Scientist: The target is a bacterial integron gene cassette protein, and the binder is an antibody Fv.

Target: MNYKVKLSLIVRDVDKTCFCSGSKELNLPFAPFSGLRLHEEMQVYTLAAVGWADHEQCFYGSIEISEELLPDGDLIDMDFLVETAKSTGWVGFNKIHKAQV

Starting design: VH: QVQLVQSGAEVKKPGASVKVSCKGSGYTIFNDIIHWVRQAPGQRLEWIGEIFSAIGITYYNQKFKGRVTLTVDISASTAYMELSSLRSEDTAVYYCARAVDTDELPNAMDVWGQGTLVTVSS VL: DVVMTQSPLSLPVTPGEPASISCRSSQSLVKKYGKQEFNWYLQKPGQSPQLLIYGVSNRFSGVPDRFSGSGSGTDFTLKISRVEAEDVGVYYCMQGNIDPDTFGQGTKVEIK

In silico complex, binder last:
């Protein structure tokens, strides 16, 4: 039996001043849980929040990742994170949302 | 069929609060951005704010910040807008609308609720 | 805030004739990445707004091909090649590129 899972991916900048979001649907042979690591080709996504939407009979989960400044000074920036996500079927990320003070 | 169904019309006195509900019917609102928009009599549409259902992050038009609160109850597939310290100029029809963010429909409000008339009178 | 300015604000039309509505933004809506978030909505009398055009020029599902959108940057246009009686209502442009989302004043299209 496969469980339908709707995922939301939040990508934040290094300073947490803005973010963008995307989504992905998948089927798992087991019920997802908080802390589940989804290994994709170039990224590992860890589910933070997981719930069950009874009226749609599906699980939902959220994932947050952020830009990373590497020790050598290179930045894994939002563009790279978004392109990596899109390469494995995530959709969206069309708007940068500024954090409100 | 995907629908947003709003709660019914309300009559309020100045200084009171109102809470309008917006229920997703036939789908879960988890992946949605839920927008709230109002229209005072004879005036243009005015954006109030948005909420990212999956994580509860909100963005408010600064005009309403401090008086408006947006929330979601994912298990009930329902979004809420609460507006406090009501004034007569808050009399308007309040709409919820969803946006999805895909390559084919980038952040467009494709489904709108039927609207909720809120009347503020002394 | 980005100010969206529509012209004309009132547009009486004869059925079968073309119509054109312009919308100007106070700031460029060209994005570094992603698509321009510029949309047209129609609010028919007594109804909620409905999406007509998204991403400047894409017709939403079920929208007749007599509607077309064009433009870029700060200048955008909605055209109706042959107005029909069911097209009456108020047309709004909207930008979602730059927070907060903002609408134009509306253009009231009515049959004369």
């Amino acid at each position: 039996m496969n469980y339908k899972v709707k995922l939301s991916l939040i990508v934040r900048d290094v300073d947490k001043t803005c973010f963008c979001s995307g989504s992905k649907e998948l089927n798992l042979p087991f019920a997802p849980f908080s802390g589940l690591r989804l290994h994709e080709e170039m990224q590992v996504y860890t589910l933070a929040a997981v719930g069950w939407a009874d009226h749609e009979q599906c699980f939902y989960g959220s994932i947050e990742i952020s830009e990373e400044l590497l020790p050598d000074g290179d930045l894994i920036d939002m563009d790279f994170l978004v392109e990596t996500a899109k390469s494995t079927g995530w959709v969206g990320f069309n708007k940068i949302h500024k954090a409100q003070v | 069929q995907v629908q947003l169904v709003q709660s019914g019309a309300e009559v309020k006195k100045p200084g009171a609060s109102v809470k309008v509900s917006c229920k997703g019917s036939g789908y879960t609102i988890f992946n949605d951005i839920i927008h709230w928009v109002r229209q005072a009599p004879g005036q243009r549409l005015e954006w109030i704010g948005e909420i990212f259902s999956a994580i509860g992050i909100t963005y408010y038009n600064q005009k309403f910040k401090g008086r408006v609160t947006l929330t979601v109850d994912i298990s009930a597939s329902t979004a809420y807008m609460e507006l406090s310290s009501l004034r007569s100029e808050d009399t308007a029809v309040y709409y919820c609308a969803r946006a999805v963010d895909t390559d084919e429909l980038p952040n467009a409000m494709d489904v709108w609720g039927q609207g909720t008339l809120v009347t503020v009178s002394s | 805030d980005v100010v969206m300015t529509q012209s004309p604000l009132s547009l009486p039309v004869t059925p079968g004739e073309p119509a054109s509505i312009s919308c100007r933004s106070s700031q460029s809506l060209v994005k570094k990445y992603g698509k321009q978030e510029f949309n047209w909505y129609l609010q028919k009398p007594g109804q909620s707004p409905q999406l007509l055009i998204y991403g400047v020029s894409n017709r939403f599902s079920g929208v007749p091909d007599r509607f077309s959108g064009s433009g870029s940057g700060t200048d955008f246009t909605l055209k109706i090649s042959r107005v029909e009686a069911e097209d009456v209502g108020v047309y709004y442009c909207m930008q979602g590129n730059i927070d907060p989302d903002t609408f134009g004043q509306g253009t009231k299209v009515e049959i004369k």

How does it sit?

Colleague: The structures and outcomes here are all predictions, with no measurements behind them. Binder residues carry HC or LC, for heavy or light chain, and bare residues are the target's. Numbering is sequential along each chain.

HC F30, HC F52, HC I55 and HC I57 lie across the target's strands, covering S8, I10, F19 and Y60. HC D101, in CDR-H3, hydrogen-bonds to the loop from G92 to N94, while LC D99 and LC D101 form salt bridges with K95.

Scientist: The first round combines HC Y27->F, HC T28->N and HC D103->Y. What is the predicted effect on binding?

Colleague: Decline. HC T28 originally rests against K6 and E56, while the other two only graze the target. The variant has no reliable modelled placement, so the cause is unclear.

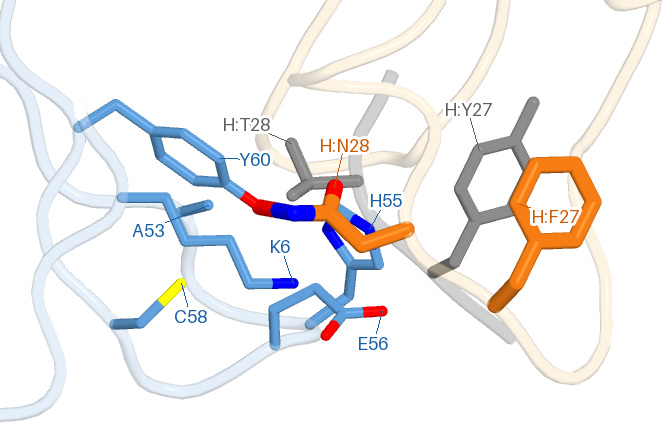
HC T28->N and HC Y27->F near K6, H55 and E56, with old side chains gray, new ones orange and target residues blue. The close-ups each come from a single predicted structure, whose polar contacts are dashed; the text goes by what most predictions agree on, which may be fewer bonds.

Scientist: Suppose I claim that HC F30->E, HC D101->E and HC T102->R make a better binder. Do you agree?

Colleague: I disagree; predicted binding is worse. These alter a ring on Y60, the aspartate holding N94 and a contact with V91. Without a dependable pose, no one change can be blamed.

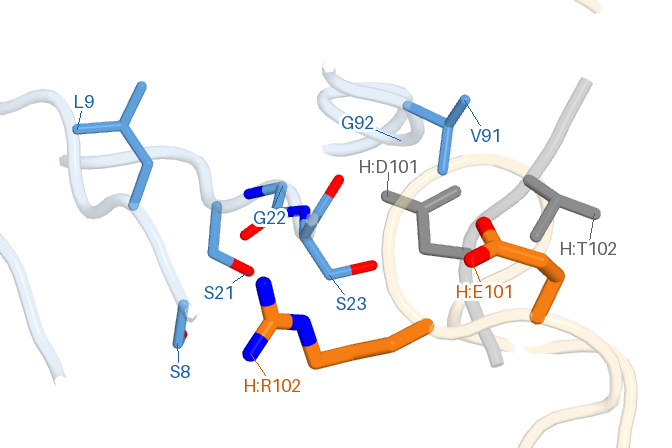
HC D101->E and HC T102->R, laid onto the earlier pose near V91 and G92.

Scientist: Is HC I33->F with HC N107->L deleterious?

Colleague: No, it is predicted to be highly advantageous, and becomes the current lead. The isoleucine has no lasting contact, whereas HC F33 reaches F19 and H97. The asparagine only brushes K95, whereas HC L107 packs against N94, K95 and H97. Added nonpolar bulk probably fills space around H97, though the two mutations share the credit.

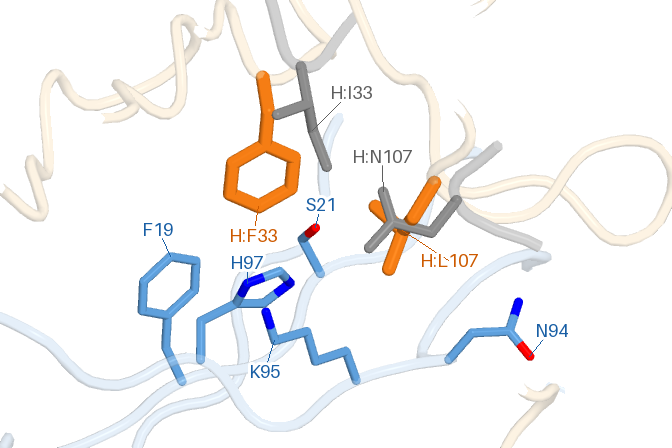
HC N107->L and HC I33->F near F19, N94, K95 and H97.

Scientist: Does HC I57->V with HC D103->A do anything to binding?

Colleague: Yes, it greatly weakens predicted binding. Valine still touches F19 and A99, but alanine gives up the contact HC D103 now makes with V91. That loss may matter, though it isn't tested alone.

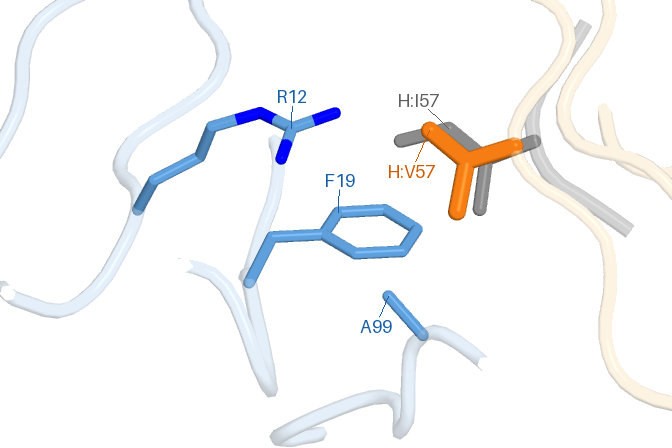
HC I57->V near R12, F19 and A99.

Scientist: How would you sum up the prediction for LC E37->L?

Colleague: Improvement, and it is carried forward. In the current lead the glutamate hardly reaches K95, while leucine packs against it, plausibly suiting the lysine's hydrocarbon stem. Nearby, N94 trades two LC hydrogen bonds for one with the HC T102 backbone.

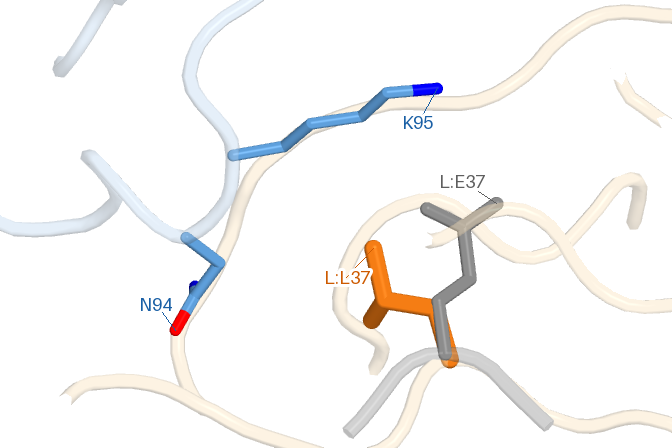
LC E37->L near N94 and K95.

Scientist: HC E50->T beats the current lead: agree or disagree?

Colleague: Disagree; it is expected to bind worse. Glutamate hydrogen-bonds to H97, and the shorter threonine makes no steady contact. The HC T58 backbone bond to Q100 and contacts with K98 and A99 also go, so the cost may lie along that wider stretch.

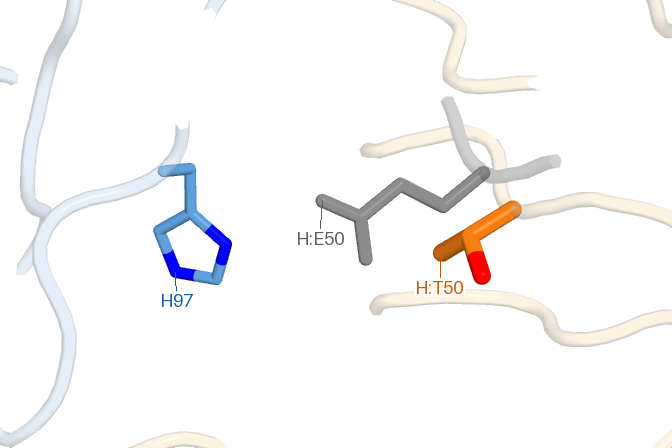
HC E50->T near H97.

Scientist: Does LC N97->T harm binding?

Colleague: No, it is predicted to be neutral. Both small polar side chains merely skim K95, so little changes.

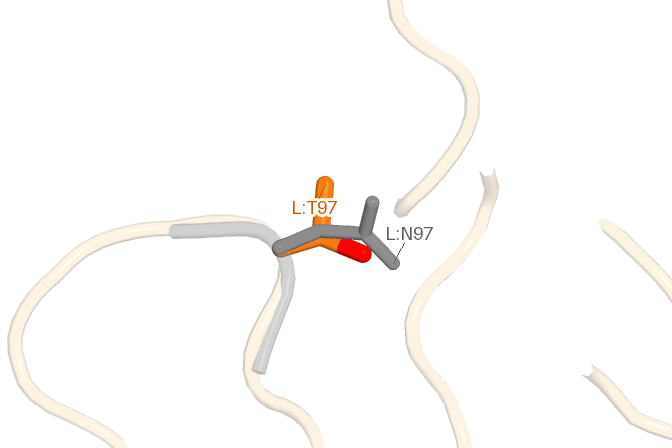
LC N97->T, with no target residue close enough to draw.

Scientist: Do HC F33->L, HC T58->A and HC D101->Y together affect binding at all?

Colleague: Yes, modelled binding falls sharply. HC L33 keeps H97 but loses F19, and HC A58 lacks the backbone bond to Q100. HC Y101 turns toward S21 and H97, abandoning the aspartate's hydrogen bonds to F93 and N94. Any of these could contribute.

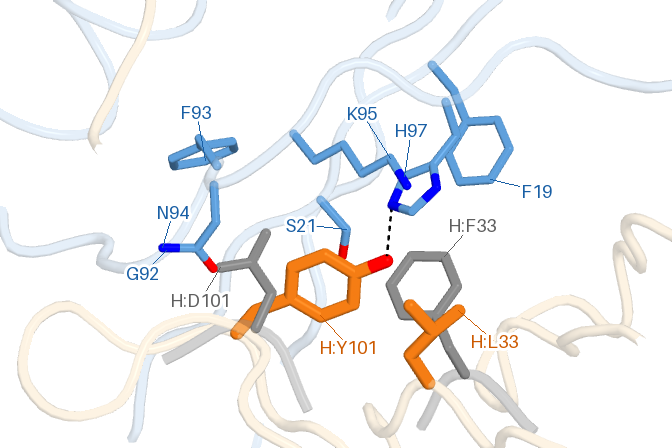
HC D101->Y and HC F33->L near F19, S21, N94 and H97.

Scientist: What is your brief verdict on HC D101->W with HC D103->Y?

Colleague: A steep predicted decline. Large rings replace aspartates that contact the loop from V91 to N94. Crowding is conceivable, but the variant's placement is too uncertain to tell.

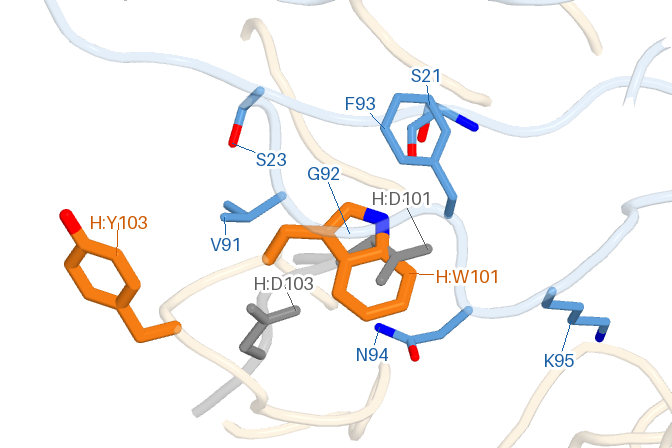
HC D101->W and HC D103->Y, laid onto the earlier pose near V91, G92 and N94.

Scientist: Say HC I55->A, LC K31->D and LC Y33->N make a better binder. Would you agree?

Colleague: Agreed, it is predicted to bind better, and becomes the current lead. HC A55 keeps the isoleucine's contact with I10 but drops E64. Neither old LC residue holds the target steadily by now; afterward LC D31 just brushes N94, and LC N33 stays clear. These contacts don't readily explain the gain.

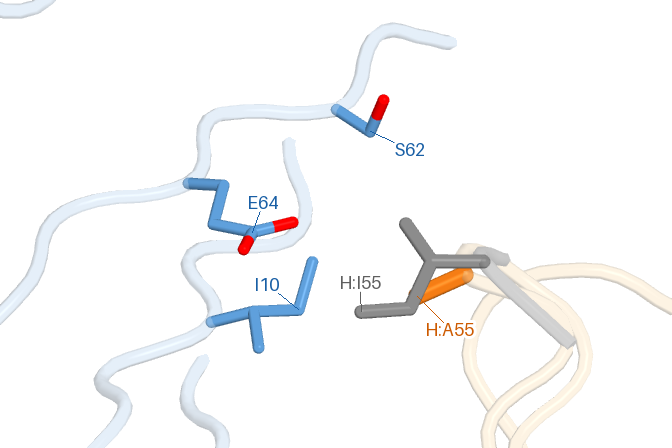
HC I55->A near I10, S62 and E64.

Scientist: Is LC D31->Q detrimental?

Colleague: No, the prediction is neutral. Glutamine grazes N94 as aspartate does, suggesting that negative charge isn't needed here.

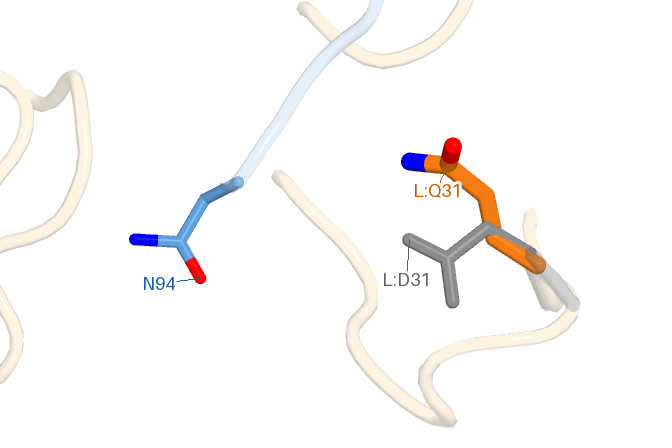
LC D31->Q near N94.

Scientist: Does HC A54->P with HC I57->L make any difference?

Colleague: Not really; computed binding is similar. Proline sits more closely against S8 than alanine does, while leucine keeps R12 and F19 but loses A99. The effects may be small or may cancel.

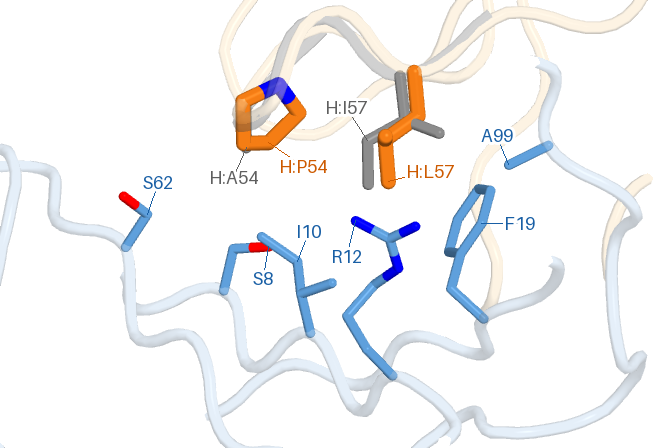
HC I57->L and HC A54->P near S8, R12, F19 and A99.

Scientist: What is the expected consequence of HC E50->N?

Colleague: None. Asparagine loses the H97 hydrogen bond just as threonine does, so that bond alone seems dispensable. This time the contacts from K98 to Q100 survive, which may explain the difference, although the current lead has also changed between those rounds.

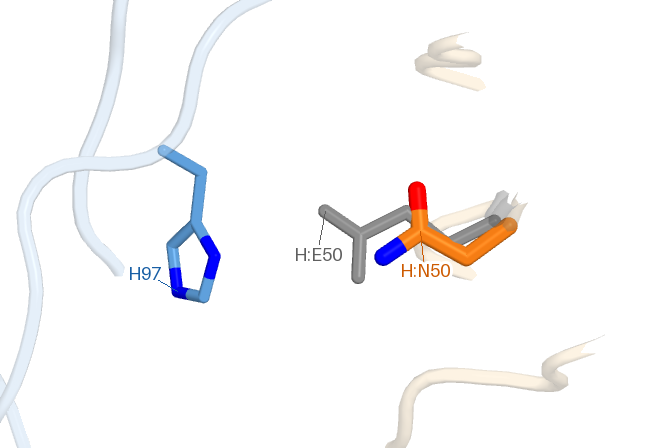
HC E50->N near H97.

Scientist: HC F30->A, HC Y59->F and HC D103->E improve on the current lead: agree or disagree?

Colleague: Disagree; predicted binding is far worse. HC A30 keeps Y60 but loses S8, G61 and S62. HC F59 shifts from Q100 toward F19 and H97, and HC E103 scarcely reaches V91. The HC T58 bond to Q100 goes too, so several patches appear to loosen together.

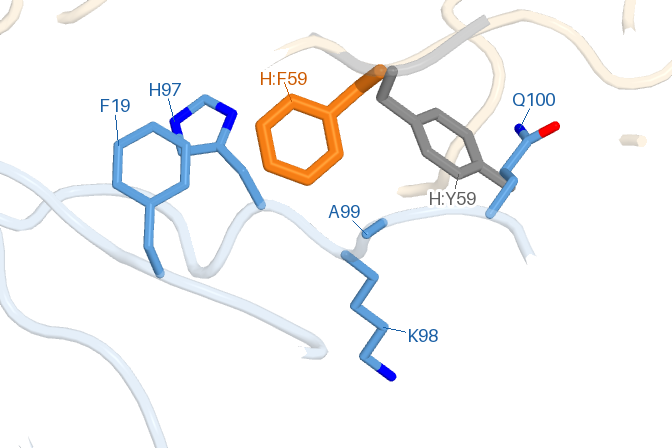
HC Y59->F near F19, H97, K98 and Q100.

Scientist: Is HC D101->I deleterious?

Colleague: Yes, it is predicted to be. Aspartate hydrogen-bonds to N94 and to the backbone of F93 and N94. Isoleucine's side chain cannot, and lies against S21 and G22 instead. A new backbone bond to S23 apparently fails to compensate. As a lone mutation, this is the clearest evidence for keeping the aspartate.

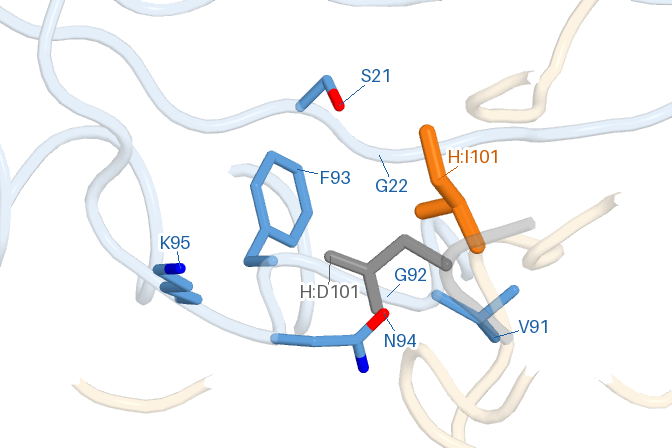
HC D101->I near S21, G22, F93 and N94.

Scientist: Does HC F30->I with HC T58->L change binding at all?

Colleague: Not appreciably, in the prediction. HC I30 retains only Y60, while HC L58 keeps the backbone bond to Q100 and adds packing there. Either the ring is dispensable or the leucine offsets its loss.

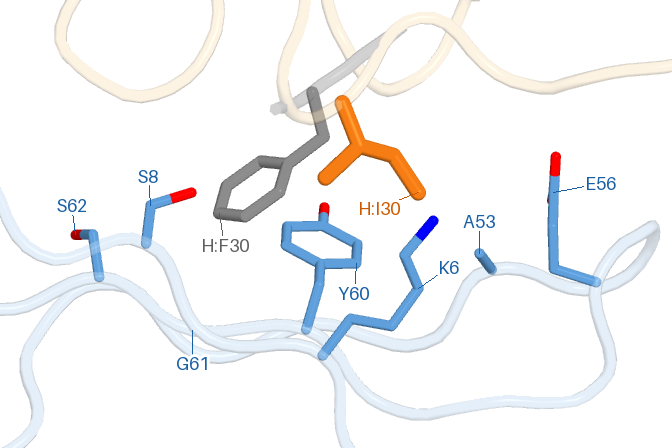
HC F30->I near S8, Y60, G61 and S62.

Scientist: Briefly, what comes of HC I57->L, HC L107->G and LC G96->K?

Colleague: A large predicted decline. Glycine removes the leucine's packing against N94, K95 and H97. LC K96 keeps its backbone bond to K95 but brings two positive charges together. Both are likelier causes than HC L57, which again loses A99 but is tolerated in an earlier pairing.

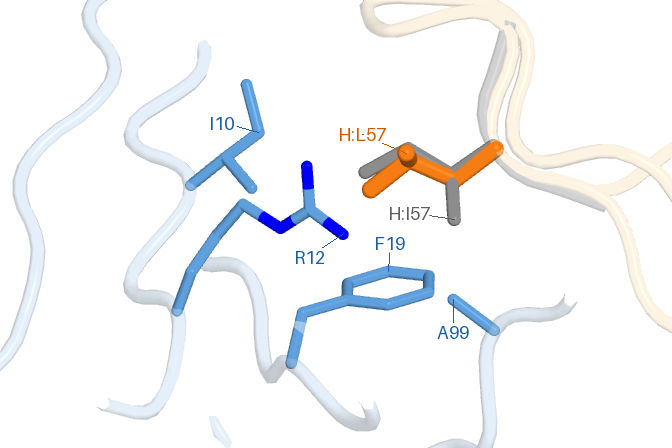
HC I57->L near R12, F19 and A99.

Scientist: Would you agree that HC A54->N binds better than the current lead?

Colleague: No, they are predicted to be about equal. Asparagine turns a glancing contact with S8 into a hydrogen bond, but HC A55 loses I10, perhaps an even trade.

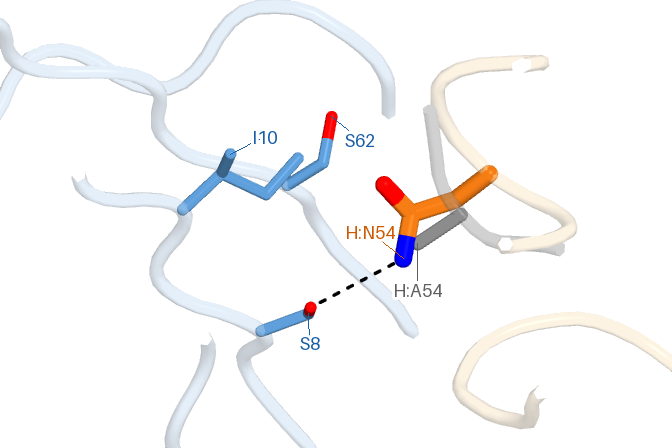
HC A54->N near S8, I10 and S62.

Scientist: Which design is best overall?

Colleague: The one carrying HC I33->F, HC I55->A, HC N107->L, LC K31->D, LC Y33->N and LC E37->L. It is predicted to bind far better than the start, with a confidently modelled interface.

Its sequence: VH: QVQLVQSGAEVKKPGASVKVSCKGSGYTIFNDFIHWVRQAPGQRLEWIGEIFSAAGITYYNQKFKGRVTLTVDISASTAYMELSSLRSEDTAVYYCARAVDTDELPLAMDVWGQGTLVTVSS VL: DVVMTQSPLSLPVTPGEPASISCRSSQSLVDKNGKQLFNWYLQKPGQSPQLLIYGVSNRFSGVPDRFSGSGSGTDFTLKISRVEAEDVGVYYCMQGNIDPDTFGQGTKVEIK

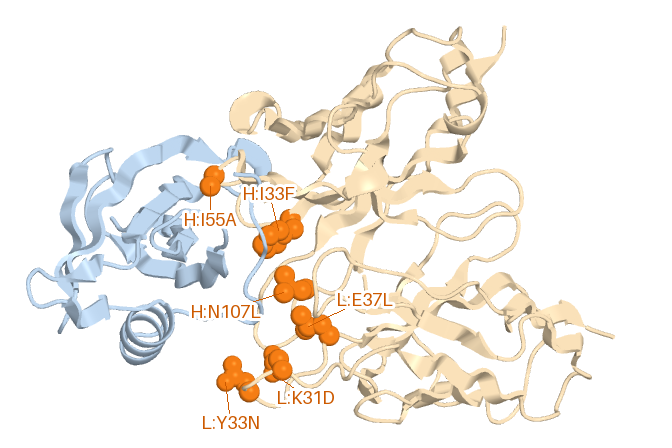
The final complex, with the target pale blue, the binder pale orange and side chains that differ from the start as orange spheres.

Scientist: So what does this target want from a binder?

Colleague: The predictions favor hydrophobic packing around a polar anchor. That means aspartate at HC 101 to bond with F93 and N94, phenylalanine at HC 33 paired with leucine at HC 107 around F19 and H97, and leucine at LC 37 against K95. The LC D99 and LC D101 salt bridges and HC F52's packing persist, though no mutation tests them.

They favor keeping HC D103 against V91 and HC Y59 along K98 to Q100, on evidence from combined mutations only. LC 31, LC 97 and HC 54 tolerate the substitutions tried. They disfavor hydrophobic or bulky replacements at HC 101 and threonine at HC 50, and probably also stripping away the HC 107 side chain or placing positive charge beside K95.